How can a small protein grip a surface where greasy side chains lie among charged ones, spread over helices, strands and loops? It has to cover the greasy parts while finding partners for any polar groups it cuts off from water. Here a 93-residue minibinder faces that problem on a WYL domain-containing protein from Lachnospiraceae.

Target sequence: MDGYRMDRTILSSKDMQMILEGLRSLDSVSGSRYYSQLMEKIQTGSSEFISGRDSMLIDLSSWYKGSLAPKIEVIQSAIENRRIIRFKYYAPSGESNRRVEPYYLVFQWSSWYVWGWCLERKDYRLFKLNRMDCVVETDRGFLRRDVPMPDLSNEKIFPGGMKVKALFTPNMKWRLVEEFGPNCFTETDDGRLLFSADYTDMENLVTWLMTFGAKVEVLEPEEVRDIIRRNAEEILKIYGGLGK

Starting binder: DDDDLELFDIRELEDRTVFIYRSRRDRRDFVLEVRNRRGRIVLRMRFNLRPPDYRFSPGGHFVAIPQNRNGRDFIVLVDVERAFLFIFPLTRQ

Modelled complex:
């Protein structure tokens, strides 16, 4: 944690931990240690101190067992060979078949994406690998375009910018400690637990919050409060409706 | 426009050559270009450079490019061999 105070060209310990977690997740997916070894070399050259806490490692392969590495390999091959990929894509708006000129594989916020030109939309898009099925490299080539930087603005939550504040009932302390450690909350006068964290994936955030049922009240942002309320209203319709 | 670009930096690796070009029109505009042994472009991306500068890993296989979009700082870590982009937020402080 104690690093260099005046070197503005050196990444902070926290920045390096996030990069290391990303590289370790790549090693987990690929079954190698290449990126972990690279991070050690970067750390040495930067003279930055990096925490050795392995509890921050996220093993992406456990979330979607065994299927991610083949997708990465197919897409990587297509990028190298300049071949269009075809896949079925599952989005909140529905299912679709896509043909894409793939340019970059992008890892952001514990998720893999491909940045490419979508032939159906005639625009560049990030496609989340976990939402892709039947990914194939076609025999159709393409000429490389002058590719812009991936458009991160399509996400509702920006890196380090979306703060969630929530109150948990006291009996949820064990879960918060297990998932985030004992310093992730403060106790309020009425015994509830005030939790604050930065989130970058609205879908994951809402899903996580919903696992607590009525044992969490979201204070901020209002958008999340509204989503939970609407979800609760729909759930109530399924099981008995209001006024019963 | 290629005529508006000048070579700013070059790094040779075993199976890749990394070129960094600077725009003559805007000194903050750069292009990262990676070519394989046959000279084929396997990665080409535009970026804007502000202090602090980009930084290569000791072996040259990765380049870290600090970026800012919409007032938020992040780093683009480029895997030169695989054309992977890793995007991480930079911690404020």
């Amino acid at each position: 944690m104690d690093g260099y105070r005046m070197d503005r060209t050196i990444l902070s310990s926290k920045d390096m931990q996030m990069i290391l977690e990303g590289l370790r997740s790549l090693d987990s997916v690929s079954g190698s240690r290449y990126y972990s070894q690279l991070m050690e070399k970067i750390q040495t050259g930067s003279s930055e101190f990096i925490s050795g806490r392995d509890s921050m490692l996220i093993d992406l392969s456990s979330w979607y067992k065994g299927s991610l590495a083949p997708k990465i390999e197919v897409i990587q091959s297509a990028i190298e060979n300049r071949r269009i990929i075809r896949f079925k894509y599952y989005a909140p708006s529905g299912e679709s078949n896509r043909r894409v000129e793939p340019y970059y594989l992008v890892f952001q916020w514990s998720s893999w994406y491909v940045w490419g030109w979508c032939l159906e939309r005639k625009d560049y898009r990030l496609f989340k690998l976990n939402r892709m099925d039947c990914v194939v490299e076609t025999d159709r080539g393409f000429l490389r375009r002058d590719v812009p930087m991936p458009d991160l603005s399509n996400e509702k939550i920006f890196p380090g910018g979306m703060k969630v504040k929530a109150l948990f009932t006291p009996n949820m302390k064990w879960r918060l400690v297990e998932e985030f450690g004992p310093n992730c909350f403060t106790e309020t006068d009425d015994g509830r637990l005030l939790f604050s964290a930065d989130y970058t994936d609205m879908e994951n955030l809402v899903t996580w919050l919903m696992t607590f049922g009525a044992k969490v009240e979201v204070l901020e942002p209002e958008e999340v409060r509204d989503i939970i309320r609407r979800n609760a209203e729909e759930i109530l319709k399924i099981y008995g409706g209001l006024g019963k | 426009d290629d005529d508006d670009l000048e070579l700013f930096d070059i790094r040779e690796l075993e199976d890749r050559t990394v070129f960094i070009y600077r725009s003559r029109r805007d000194r903050r505009d750069f292009v990262l270009e990676v070519r394989n042994r046959r000279g084929r472009i396997v990665l080409r991306m535009r970026f804007n450079l502000r202090p602090p500068d980009y930084r290569f890993s000791p072996g040259g296989h990765f380049v870290a490019i600090p970026q800012n979009r919409n007032g938020r700082d992040f780093i683009v870590l480029v895997d030169v061999e695989r054309a992977f982009l890793f995007i991480f937020p930079l911690t404020r402080q």

All structures and effects on binding are a computer model's presumably reasonable guesses, not measurements. Each mutant is compared with the working design, the best binder so far. Residues belong to the binder unless marked as the target's.

What happens with R44K on strand 4, E81K in a loop and F84Y on strand 7?

Prediction: The mutant binds worse and is set aside. K44 keeps the backbone hydrogen bond to target Y104, and E81 had little contact to lose. The new hydroxyl on Y84 offers a polar group, and the residue hydrogen-bonds to target Q76 but leaves target I72 and W112. This largely greasy pocket may prefer phenylalanine, although the swap is not isolated.

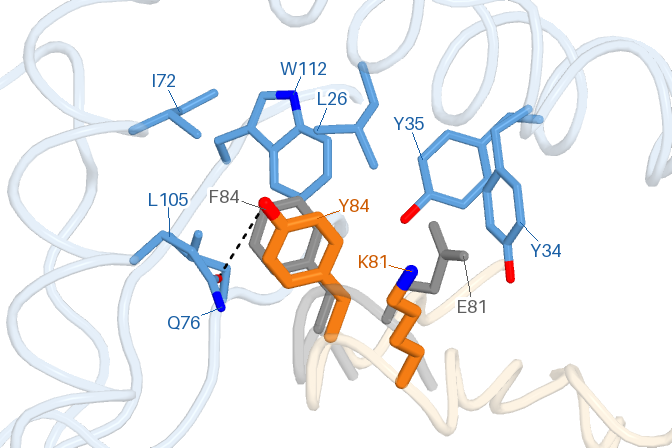
F84Y and E81K near target Y34, I72, Q76 and W112, with old side chains gray, new ones orange and target residues blue. Here and below, any dashes link polar atoms that lie close in one sampled model; some don't hold up in repeat predictions, and the text doesn't count them.

What if E81K comes instead with R40Y in a loop and R72K on strand 6?

Prediction: Binding is about the same, so the starting design stays. Y40 removes a positive charge beside target R82, while K72 gives up arginine's packing against target F158. A small gain and a small loss may cancel.

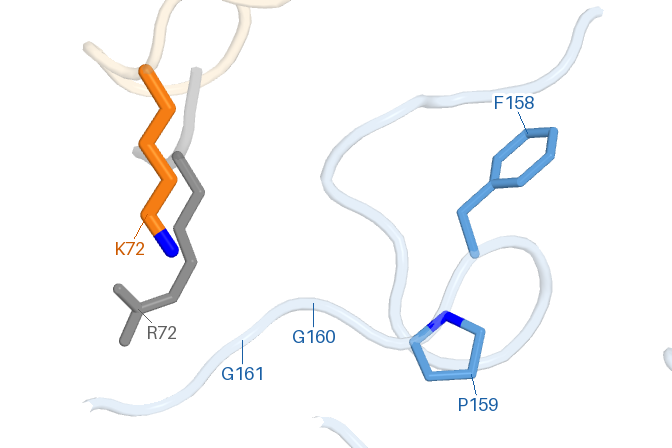
R72K beside target F158 through G161.

How does the binder take V76T on strand 6, F88Q on strand 7 and L90I in the following loop?

Prediction: It binds much as before, and no swap is kept. T76 rests on target M149 as valine did, and position 90 stays peripheral. Q88 retains target M18 but loses target I19 and G22, perhaps offset by new backbone pairing between A83 and target L105.

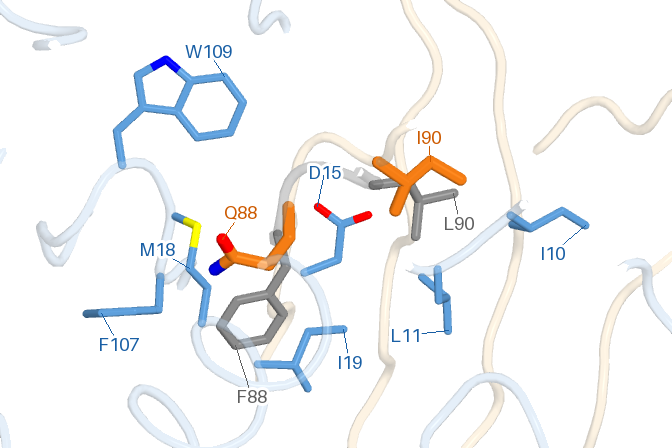
F88Q and L90I near target I10, D15, M18 and I19.

Does the loop swap R82K matter on its own?

Prediction: Binding hardly changes, and arginine stays. The binder repositions, trading arginine's hydrogen bond to target Y35 for a lysine salt bridge to target D15. The backbone bond to target Q76 survives.

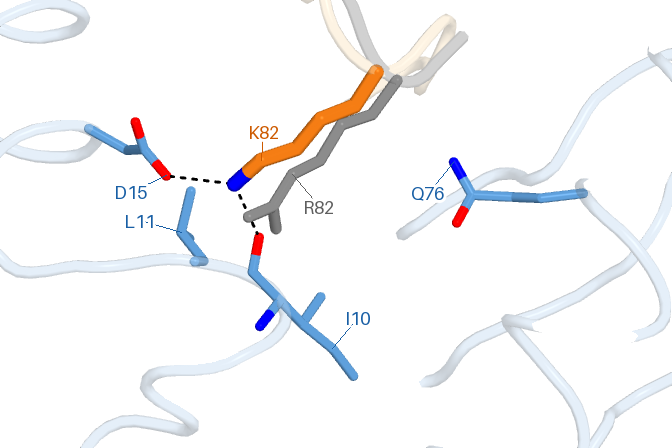
R82K with target D15 and Q76, the old binder overlaid on the new pose.

What about F62Y on strand 5, with I75L and D79L on strand 6?

Prediction: This mutant binds better and becomes the working design. D79 only grazed target Y35, whereas L79 lies against target L38. Position 62 moves from target L38 to I42, L75 keeps target L11, and E81 gains a salt bridge to target K41. Leucine plausibly suits this greasy helix face better than a carboxylate, but no single swap can be credited.

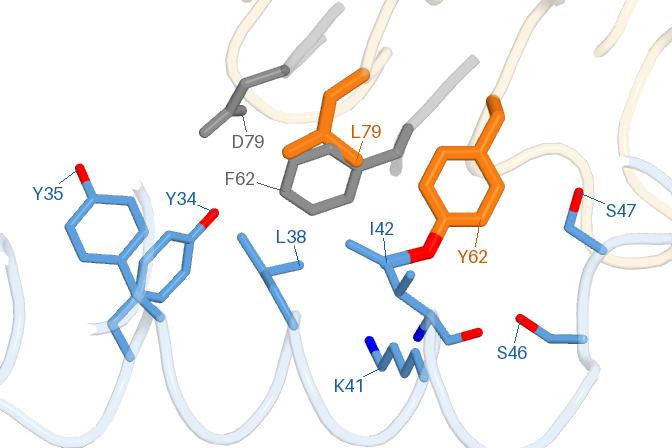
F62Y and D79L among target Y35, L38, K41 and I42.

What follows from the loop swaps P51R and R82S, plus R72D on strand 6?

Prediction: The binder binds better, and all three carry forward. Neither R51 nor D72 holds the target steadily, and S82 surrenders arginine's polar bonds to target Y35, E73 and Q76. These local changes do not explain the gain. The altered pose might: R44 now forms a salt bridge with target D146, and the backbone of R46 pairs with target V147.

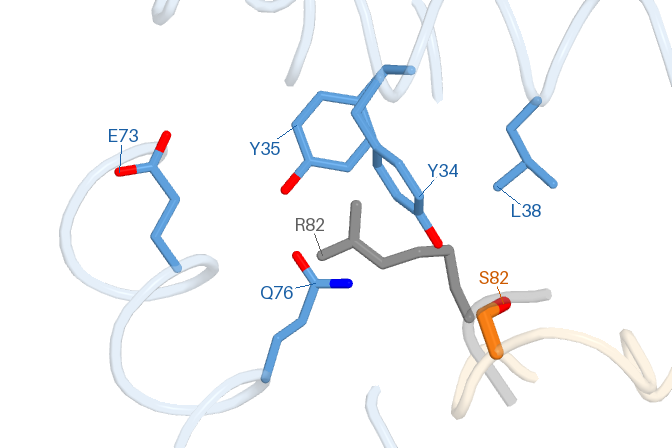
R82S near target Y34, Y35, L38, E73 and Q76.

How do R51L and F56K in loops combine with Q67L on strand 5?

Prediction: Binding is far worse, and the swaps are dropped. Q67 had rested against target M149 and L152, while the loop residues had little or no contact. The mutant cannot be placed reliably, so the cause is unclear.

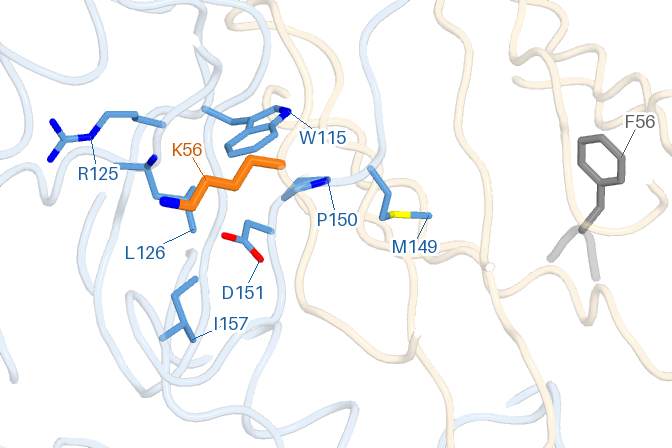
F56K overlaid on the earlier design's pose, near target W115, M149, P150 and D151.

And L43A and R44M on strand 4, with L85Y on strand 7?

Prediction: This combination binds far worse and is discarded. No trustworthy complex emerges. Both leucines had leaned on target Y104, and R44 had paired with target D146. Lost packing, lost charge or an oversized ring at 85 could each contribute.

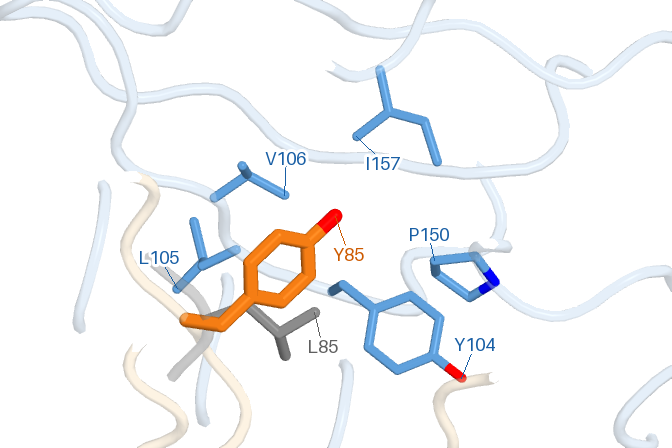
L85Y beside target Y104, L105, V106 and P150.

What does L43Q do alone on strand 4?

Prediction: The mutant binds better, so Q43 joins the working design. Like leucine, glutamine lies against target Y104, but it also hydrogen-bonds to it. A tyrosine offers both a ring and a polar group, and glutamine seems to suit that mix. Elsewhere, F74 gains contact with target W109.

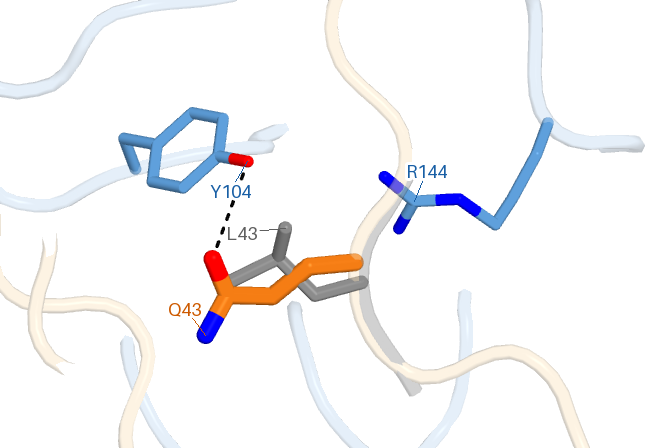
L43Q with target Y104 and R144.

Does removing a loop hydroxyl through S82A make a difference?

Prediction: Binding stays about level, and serine remains. Alanine settles against target Y34, which serine only brushed, but the added contact is apparently too small to matter.

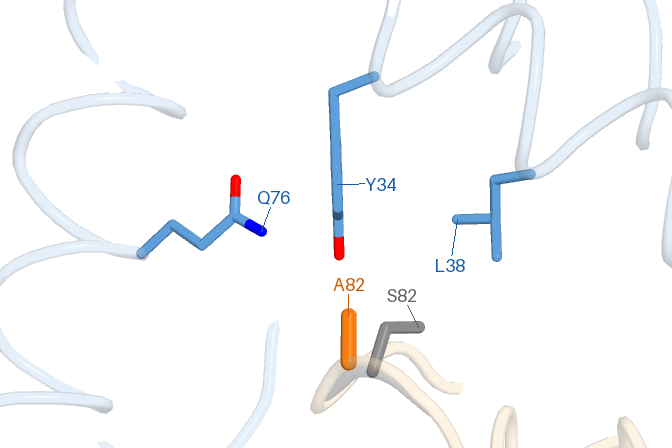
S82A near target Y34, L38 and Q76.

How does strand 7 respond to L85V?

Prediction: The mutant binds far worse, so leucine stays. L85 touched target Y104, V106 and P150 while its backbone paired with target L105 and F107. Valine keeps only target Y104 and L105, and the displaced binder loses the bonds made by the Q43 and R44 side chains. Leucine's extra reach probably helps seat the whole strand.

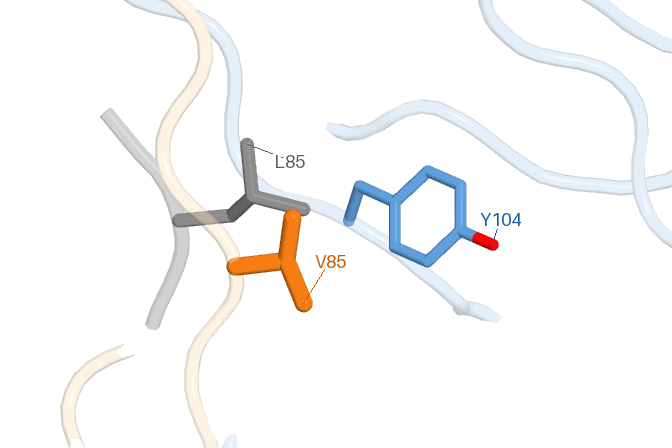
L85V beside target Y104, the old binder overlaid on the new pose.

What comes of the loop swaps R40Y, N70M and E81Y?

Prediction: There is no real change in binding, and none is adopted. The new residues find no lasting partners, and the salt bridge from E81 to target K41 disappears. Fresh contacts, such as L75 against target L38, may compensate.

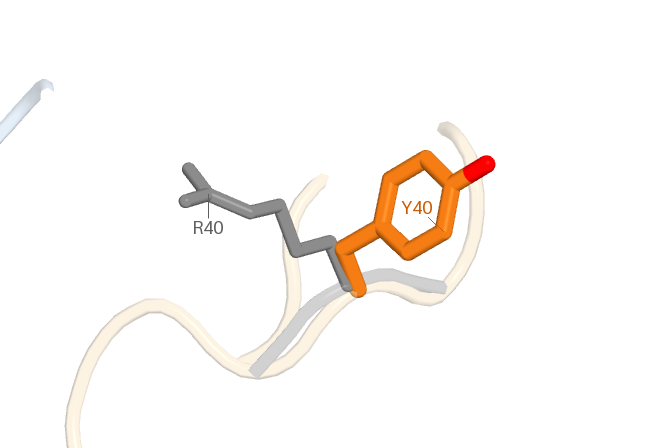
R40Y, with the old binder overlaid on the new pose.

What if strand 4 takes R44Q and M45Y, and strand 5 takes Y62I?

Prediction: The result binds far worse and is not kept. Glutamine cannot replace the salt bridge to target D146, and tyrosine may fit poorly where flexible M45 met target Y104 and M149. Y62 had only skimmed target S46 and F49. Without a dependable pose, these reasons are conjecture.

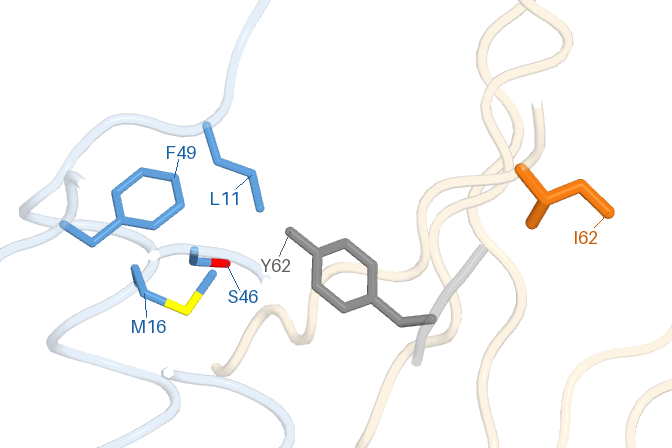
Y62I overlaid on the earlier design's pose, near target L11, M16, S46 and F49.

How do L79A on strand 6 and L85R and F88Y on strand 7 fare?

Prediction: Binding is far worse, leaving the working design unchanged. The model finds no convincing placement. L79 had covered target L38 and I42, and F88 had met target L11, D15 and I19. A charge in the greasy seat of L85 is a likely culprit, given its sensitivity to valine, but the other swaps may share the blame.

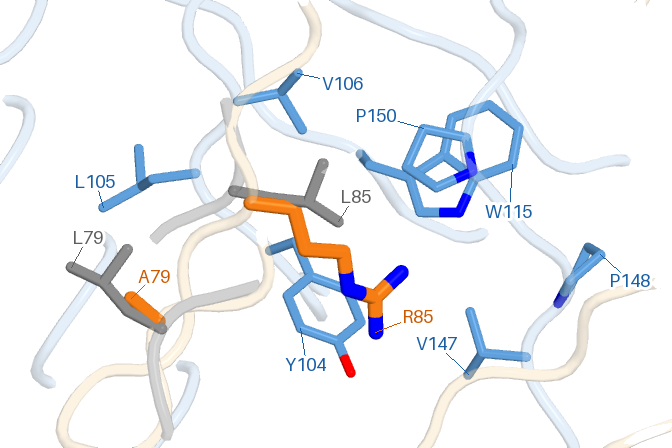
L85R and L79A overlaid on the earlier design's pose, with target Y104, V106 and P150.

What is the effect of Q67M on strand 5?

Prediction: The mutant binds about equally well, and glutamine is retained. Both side chains lie against target M149 and L152, suggesting that length and flexibility matter more here than the amide.

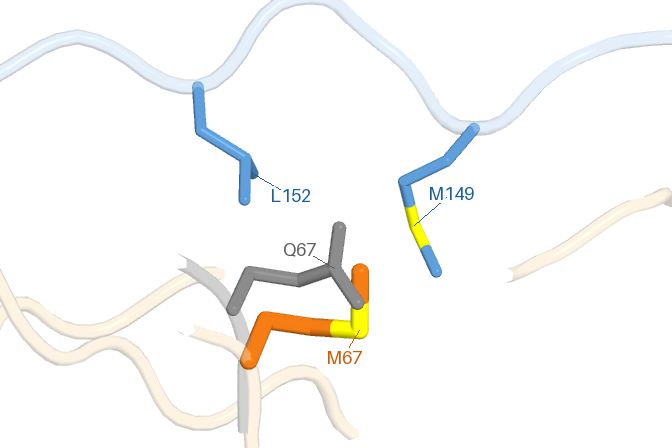
Q67M beside target M149 and L152.

Where do N70Y in a loop and F84Y and I87W on strand 7 lead?

Prediction: This mutant binds far worse and is rejected. Y70 gains target E155, and W87 exchanges target V106 for M149 and P150. Y84 again hydrogen-bonds to target Q76, while losing target Y34, Y35, L38 and I72. Both mutants carrying F84Y are predicted to bind worse, which casts suspicion on the hydroxyl without proving it responsible.

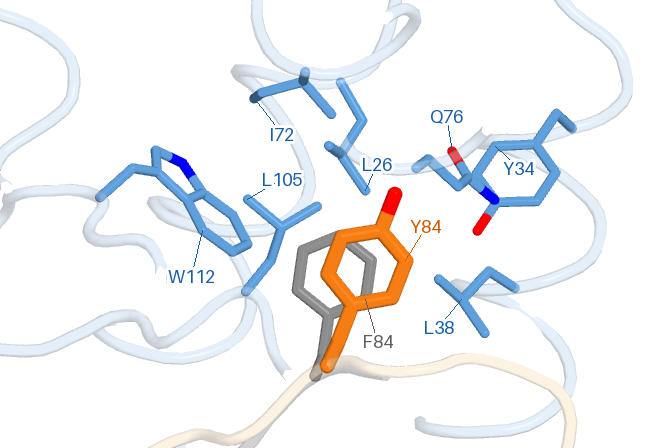
F84Y among target L26, Y34, L38, I72, Q76 and W112.

The best design overall carries L43Q, P51R, F62Y, R72D, I75L, D79L and R82S. It is predicted to bind far better than the start, with a confidently modelled interface.

Final binder: DDDDLELFDIRELEDRTVFIYRSRRDRRDFVLEVRNRRGRIVQRMRFNLRRPDYRFSPGGHYVAIPQNRNGDDFLVLVLVESAFLFIFPLTRQ

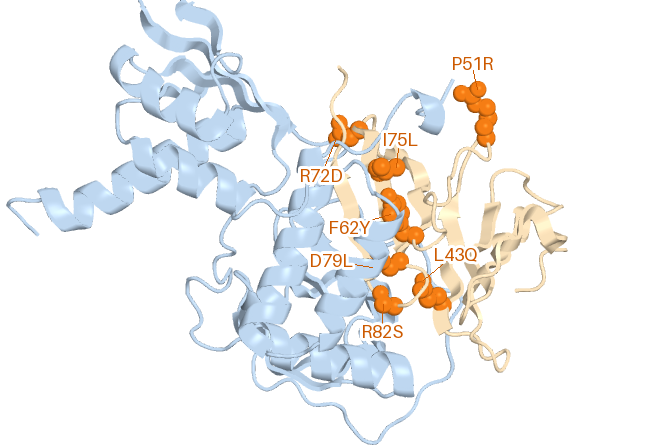
The whole final complex, with the target pale blue, the binder pale orange and side chains that differ from the start as orange spheres.

What, then, does this target want? The predictions favor a binder strand that pairs its backbone with target L105 and F107 and carries well-fitted hydrophobic side chains. F84 nestles among target Y34, L38, I72 and W112, and L85 reaches target Y104, V106 and P150. F86 and F88 cover the patch around target I19, while I87 meets target V106 and L152.

Around that core, the predictions favor glutamine at 43, which both touches and hydrogen-bonds to target Y104, and accept glutamine or methionine at 67. Less directly, they support leucine at 79 against the target's helix, a positive charge at 44 near target D146, and M45 and R46 along the target loop bearing M149. Loop positions 40, 81 and 82 appear more forgiving.

The clearest thing to avoid is shortening L85 to valine. Tyrosine or arginine at 85, tyrosine at 84 and uncharged residues at 44 also deserve caution, since each appears only in mutants predicted to bind worse, though always alongside other swaps.